# Fitting a minibinder to a phage tail protein

How does a small protein grip a surface that mixes oily side chains with polar groups? Burying leucine and valine is generally favorable, but a covered tyrosine hydroxyl or asparagine amide needs a partner to replace water. Our target, a phage tail protein from Enterobacterales, presents just this mixture.

Target sequence: MNIYFYSASMNQFYPTVLLDAYRANGVLPDDIKPVDDDMALEFLGVPPEGMKRVVGSNGLPTWGMAN

Starting 90-residue binder: SIKWELEDVELEPGEMEVTFKAKTDDPDKIKRRIRRLLRLVQGDENAEFDIKVKRADDGDEITVTVRVREPKLSPEEFLALLNGPPLPGD

Predicted structure:
């Protein structure tokens, strides 16, 4: 069981244990997909210097330039 | 958006105590939000968990200690509750 799902449209991670709550409140995006826990830990963590999390061309998080 | 970090975990039989930290000026709202999230996922009455919030003297950093009886989530899953997007009413 993955700890998070990721939405490319929102560039945002959604805790698996809250998915039903987000859905019931009408705020869960249609494009969520499971992500590896290692990927979630990396891209929720501190960005490399001068970078920020952006949506990659494959629909998964990646690091891009912050400026 | 507030970024939460897991600071400490203490495990006892049937009990978990986790400490998180984040930067925010609004500790009262944080305690209420954490209580709501815990009720959603633990299915608990208030007596099954205890929440303490402390603020650093010289900054906007807080630490939150949650003690939960019969935890249904791992420490990482609890951290995820805090780092997820807000629910309506948060």
């Amino acid at each position: 069981m993955n700890i998070y799902f990721y939405s490319a449209s929102m560039n945002q991670f959604y805790p698996t244990v809250l998915l039903d709550a987000y859905r019931a409140n009408g705020v869960l995006p249609d494009d969520i997909k499971p992500v590896d826990d290692d990927m979630a830990l990396e891209f929720l963590g501190v960005p490399p210097e001068g970078m920020k999390r952006v949506v990659g061309s494959n629909g998964l998080p990646t690091w891009g330039m912050a400026n | 958006s507030i970024k939460w970090e897991l600071e400490d975990v203490e495990l006892e039989p049937g009990e978990m105590e986790v400490t998180f930290k984040a930067k925010t000026d609004d500790p009262d709202k944080i305690k209420r939000r954490i209580r709501r999230l815990l009720r959603l996922v633990q299915g608990d009455e208030n007596a099954e968990f205890d929440i303490k919030v402390k603020r650093a003297d010289d900054g906007d950093e807080i630490t939150v200690t949650v003690r939960v009886r019969e935890p249904k989530l791992s420490p990482e899953e609890f951290l995820a509750l805090l780092n997820g997007p807000p629910l309506p009413g948060d």

All structures and binding effects here come from computation rather than measurement.

Initially, the binder's second helix sets Ala80 against target Tyr4 and Pro15, and Leu81 against target Val17 and Leu18. In the following loop, Pro85, Leu87 and Pro88 cover the region around target Tyr22.

We compare each variant with the reference, the best design so far. Target residues are always identified as such; all others belong to the binder.

## 1. A80I and N83P

What is the verdict on A80I with N83P? Strongly detrimental, by prediction. Ile80 reaches target Ile3 and Leu41, but the pose shifts, and Leu37 and Leu81 both leave target Leu18. Either isoleucine's bulk or proline's disruption of helical hydrogen bonds could be responsible.

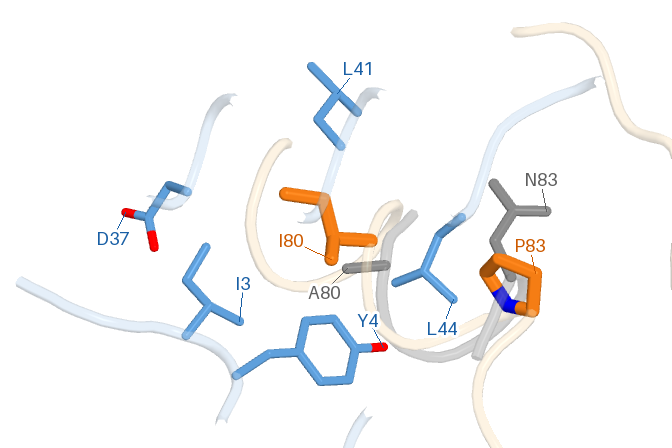
A80I and N83P near target Ile3, Tyr4 and Leu44, with the old binder overlaid on the new pose; old side chains are gray, new ones orange and target residues blue. These views use one predicted model apiece and draw its polar contacts as dashes; the discussion ignores those that don't recur across predictions.

## 2. K3A, G84S and P86V

Is the K3A, G84S, P86V variant a stronger binder? No, it is predicted to be much weaker. Lys3 normally hydrogen-bonds to the backbone of target Leu44, while Gly84 and Pro86 only graze the surface. No reliable pose emerges, so the missing lysine and an altered loop shape remain possible causes.

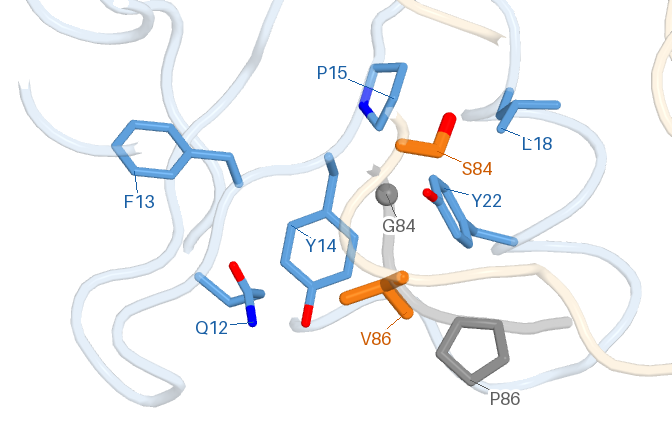
G84S and P86V beside target Phe13, Pro15 and Tyr22.

## 3. L73I, G84L and P85S

Would L73I, G84L and P85S make the binder hold its target any differently? Yes, far more weakly in the model, which cannot place it with confidence. In the reference, Leu73 touches target Val17, and Pro85 rests against target Gln12, Tyr14 and Tyr22. Losing that proline ring is a plausible cost, though the substitutions cannot be separated.

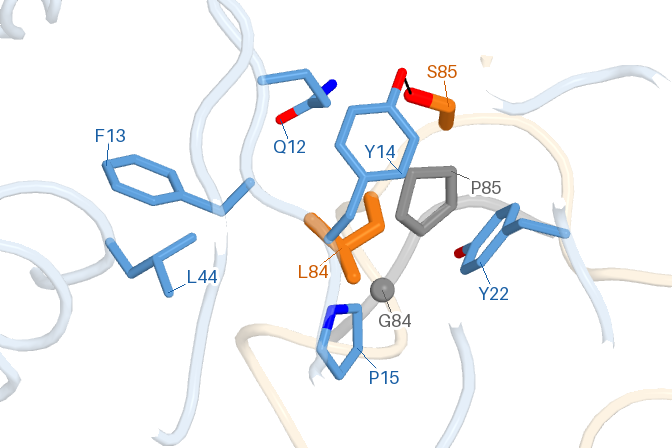
G84L and P85S near target Gln12, Tyr14 and Tyr22.

## 4. V41A and A80F

Do V41A and A80F reduce affinity? Yes, predicted affinity falls sharply, and the bound arrangement becomes uncertain. Val41 only brushes target Val17 and Leu18, whereas Ala80 sits directly against target Tyr4 and Pro15. A phenyl ring may not fit where a methyl group does.

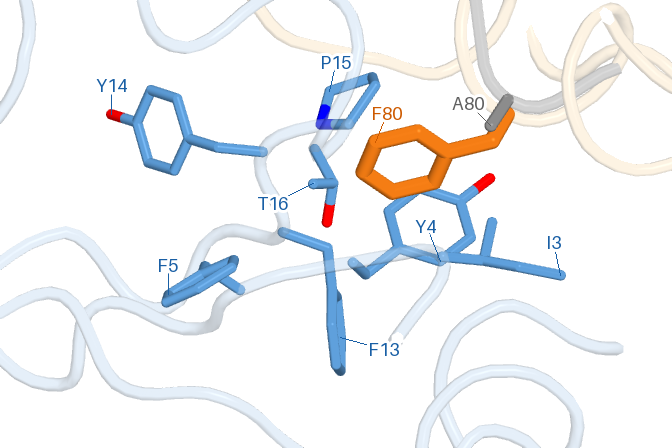
A80F overlaid on the earlier pose, near target Tyr4 and Pro15.

## 5. L37A and L81M

Suppose L37A and L81M are present: is this a poorer binder? No, it is predicted to be better, and it becomes the reference. Shortening residue 37, in the first helix, removes its contact with target Leu18. Met81 keeps its own contact there, but both it and Leu73 lose target Val17. These losses do not explain the gain.

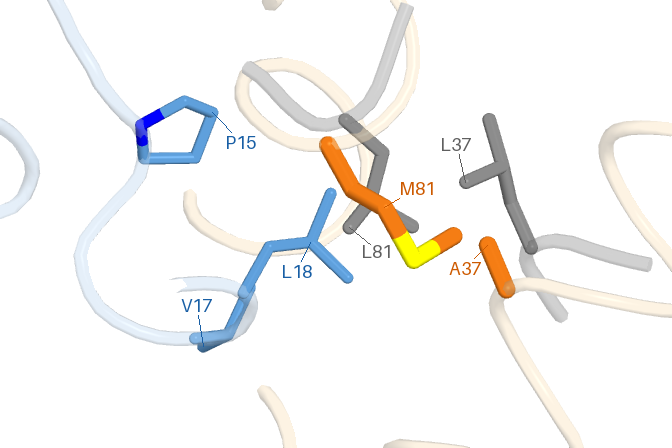
L37A and L81M beside target Val17 and Leu18.

## 6. E77W and L87M

Does the E77W, L87M variant bind more tightly than the reference? No, much less tightly, as computed. Glu77 lies against target Val17, and tryptophan extends that reach to target Met1, Asn2, Ile3 and Thr16. Met87 keeps leucine's partners, target Ala21 and Tyr22. Touching more surface need not help; the lost charge or methionine's flexibility might outweigh it.

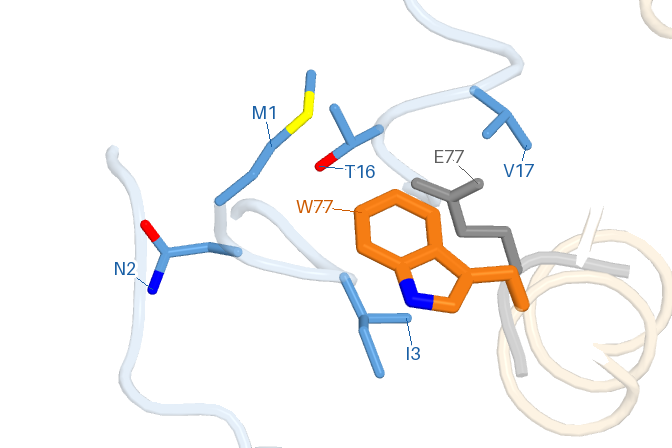
E77W near target Met1, Ile3 and Val17.

## 7. E76G and N83D

And the verdict on E76G with N83D? Predicted to be beneficial, so both carry forward. Where Asn83 hardly meets target Tyr4, Asp83 hydrogen-bonds to it and nestles against both it and target Leu44. Residue 76 still only skims target Ile3, while Ala37 gains target Leu18 and Met81 gains target Val17. A carboxylate is a good acceptor for a tyrosine hydroxyl, making Asp83 an appealing explanation, although it is not tested alone.

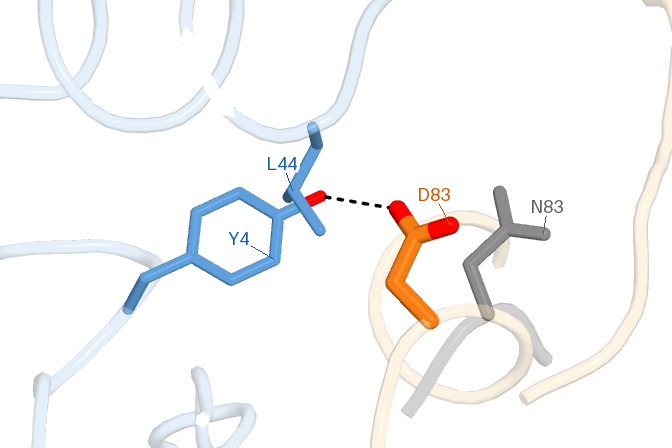
N83D beside target Tyr4 and Leu44.

## 8. V41L, A80G and D83P

Is the V41L, A80G, D83P variant stronger? No, its modelled binding is far weaker. Leu41 adds target Leu18, and Gly80 trades packing against target Tyr4 for a backbone hydrogen bond. Pro83, however, loses aspartate's hydrogen bond to that tyrosine. Glycine and proline may also destabilize the helix.

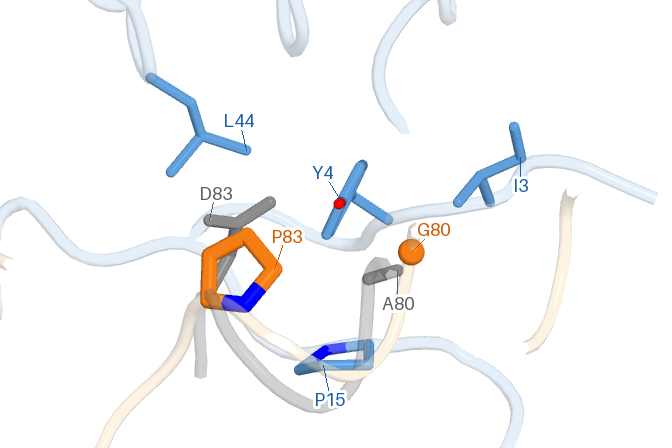
A80G and D83P near target Tyr4, Pro15 and Leu44.

## 9. D83W, P85F and L87V

Would D83W, P85F and L87V change binding? Yes, it is expected to weaken greatly, and no dependable pose remains. All three replace interface residues: Asp83 at target Tyr4, and Pro85 and Leu87 around target Tyr22. The two large aromatics may crowd places that suit compact side chains.

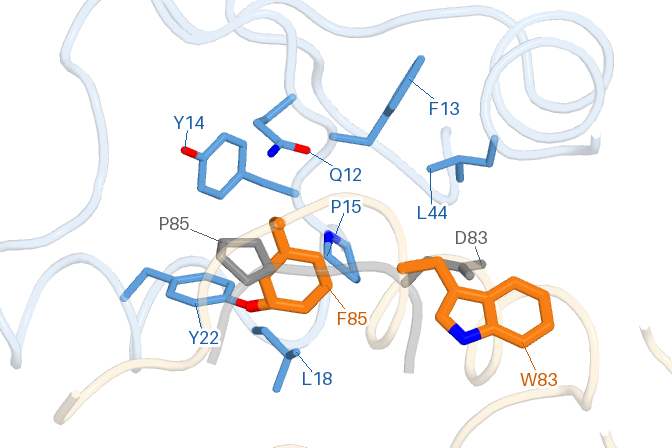
D83W and P85F near target Tyr14, Tyr22 and Leu44.

## 10. D28K and I62L

Do D28K and I62L lower affinity? No, predicted affinity stays about the same, and the reference is retained. Neither position, one in the first helix and one in a strand, makes lasting contact with the target before or after, which probably explains why even a charge reversal matters little.

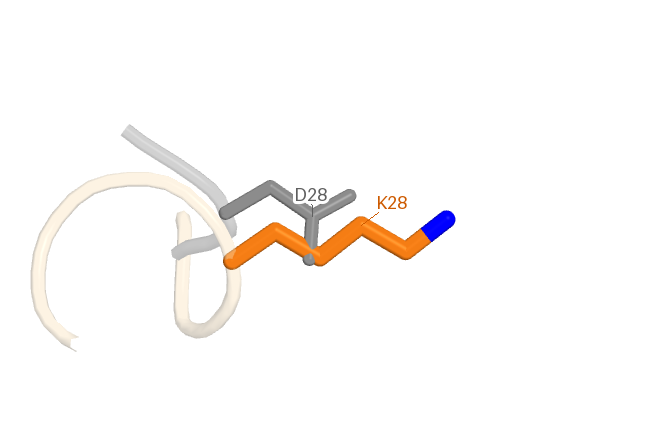
D28K, with no target residue near enough to draw.

## 11. L40M and E77T

Suppose we have L40M and E77T: does the binder become poorer? Yes, much poorer, by prediction. Met40 makes fuller contact with target Ala21, Thr77 retains target Val17, and Arg36 gains a hydrogen bond to target Asn25, but Ala37 loses target Leu18. These contacts hardly explain so large a drop; threonine's poor fit to helices may contribute.

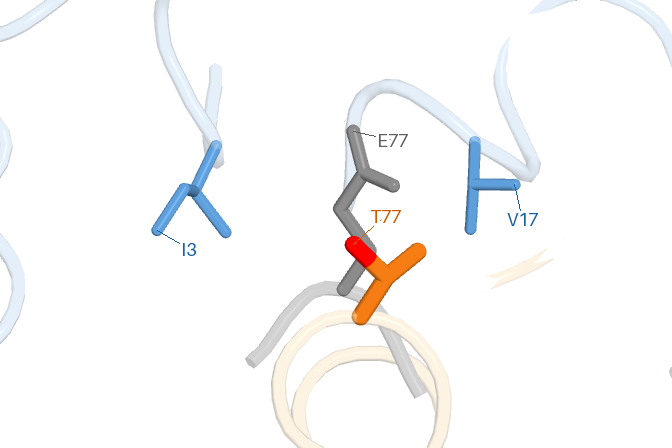
E77T beside target Ile3 and Val17.

## 12. G76V and D83F

Does the G76V, D83F variant grip more tightly? No, its computed grip is far looser. Val76 settles against target Ile3, but Phe83 scarcely reaches target Tyr4 and Leu44, and Ala37 loses target Leu18. Ala80's backbone now hydrogen-bonds to the tyrosine, apparently without making up for the missing aspartate.

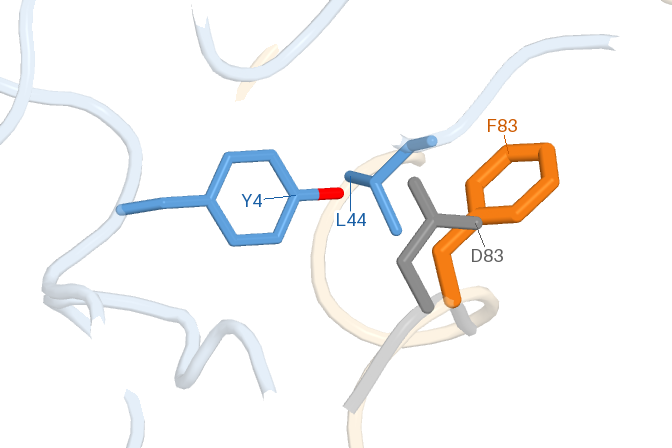
D83F beside target Tyr4 and Leu44.

## 13. E48D, G76E and M81I

What verdict do E48D, G76E and M81I earn? Beneficial in the model, and all three enter the reference. The restored Glu76 lies against target Ile3 and should support a helix better than glycine. Ile81 covers target Val17 and Leu18 as methionine does, perhaps with less flexibility to give up on binding. Residue 48 stays out of steady contact. The credit cannot be assigned to any one substitution.

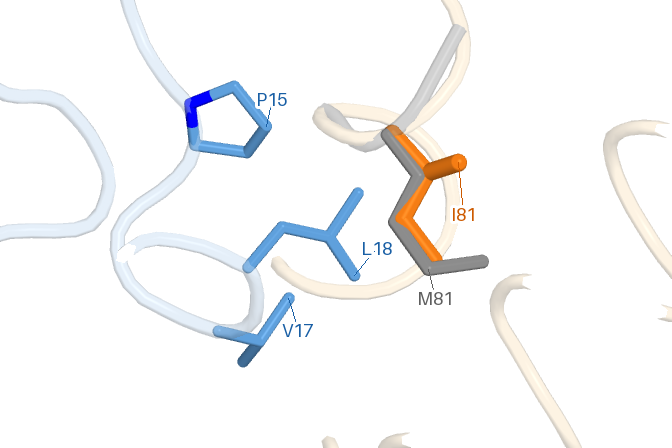
M81I near target Pro15, Val17 and Leu18.

## 14. I81W and D83F

Is the I81W, D83F variant a stronger binder? No, a far weaker one is predicted, with no trustworthy pose. Tryptophan may be too bulky for isoleucine's place on target Val17 and Leu18, and phenylalanine cannot reproduce aspartate's hydrogen bond to target Tyr4.

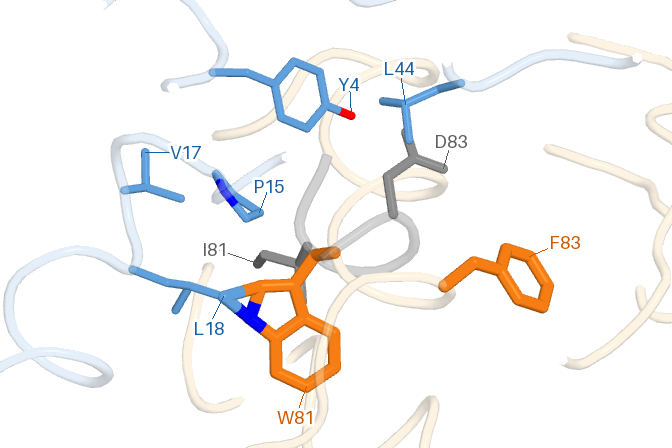
I81W and D83F near target Tyr4, Val17 and Leu18.

## 15. L87I and P88L

Would L87I and P88L leave binding any different? Yes, weaker, as modelled. Ile87 keeps target Ala21 and Tyr22 and adds target Leu18 and Asn25, but Leu88 loses proline's contact with target Val27. That loss, or a floppier loop, could outweigh the additions.

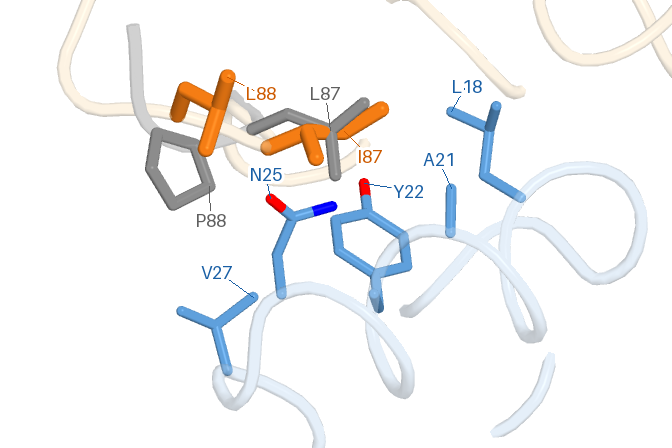
L87I and P88L near target Tyr22, Asn25 and Val27.

## 16. Q42N and I81M

Do Q42N and I81M reduce affinity? Yes, computed affinity drops. Residue 42 has no stable target contact in either form. Met81 still meets target Val17 and Leu18, but Ala37 loses the latter. This fits a preference for isoleucine at 81, although neither direction of that exchange is tested alone.

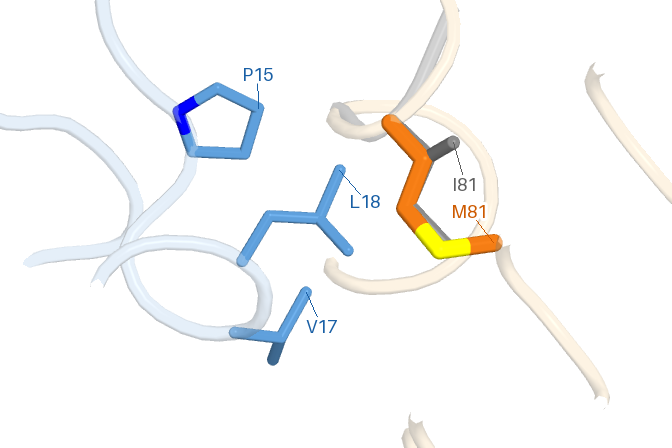
I81M beside target Val17 and Leu18.

## 17. D83F and P85F

Suppose D83F and P85F are present: is the binder poorer? Yes, far poorer in the prediction, and its placement is unresolved. The variant gives up both the carboxylate that engages target Tyr4 and the proline ring against target Gln12, Tyr14 and Tyr22, plausibly loosening two anchors at once.

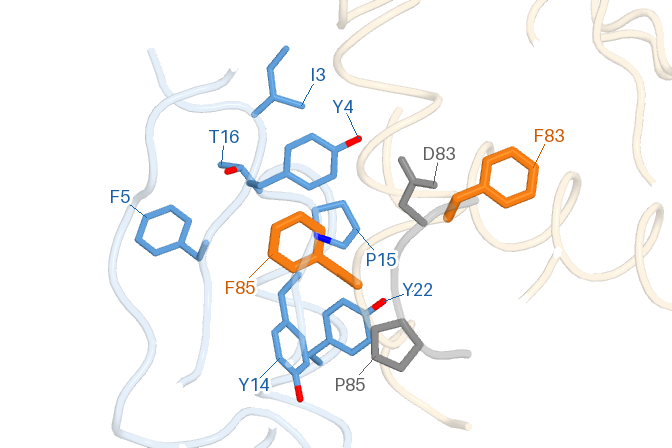
D83F and P85F overlaid on the earlier pose, near target Tyr4, Tyr14 and Tyr22.

## What does this target want?

The best design is variant 13, predicted to bind far better than the start and with a confidently modelled interface. Its net substitutions are L37A, E48D, L81I and N83D.

Final sequence: SIKWELEDVELEPGEMEVTFKAKTDDPDKIKRRIRRALRLVQGDENADFDIKVKRADDGDEITVTVRVREPKLSPEEFLAILDGPPLPGD

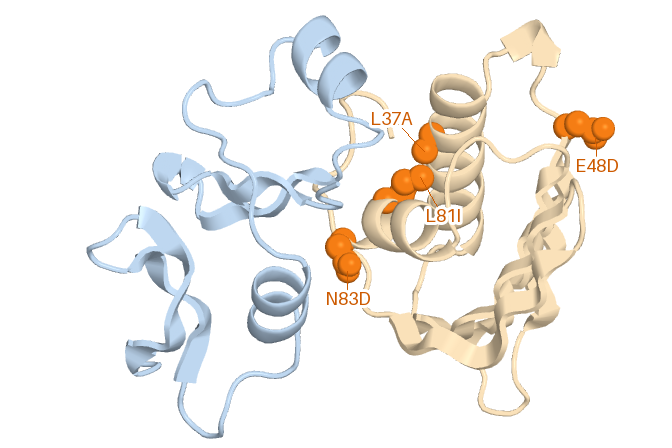
The final complex, with the target pale blue, the binder pale orange and side chains that differ from the start as orange spheres.

Because substitutions always come in groups, preferences at single positions are inferences. Along the second helix, the predictions favor small Ala80 and hydrogen-bonding Asp83 at target Tyr4, aliphatic Ile81 on target Val17 and Leu18, and helix-friendly Glu76 and Glu77 against target Ile3 and Val17, respectively. From the first helix, Ala37 and Val41 add modest nonpolar packing.

In the loop, they favor Pro85, whose backbone hydrogen-bonds to target Tyr22, Leu87 on target Ala21 and Tyr22, and Pro88 on target Asn25 and Val27.

They disfavor variants that put large aromatics at 77, 80, 81, 83 or 85, introduce proline at 83, or replace the prolines at 85, 86 or 88. This target appears to want compact side chains on a well-ordered backbone, with a polar partner for its Tyr4.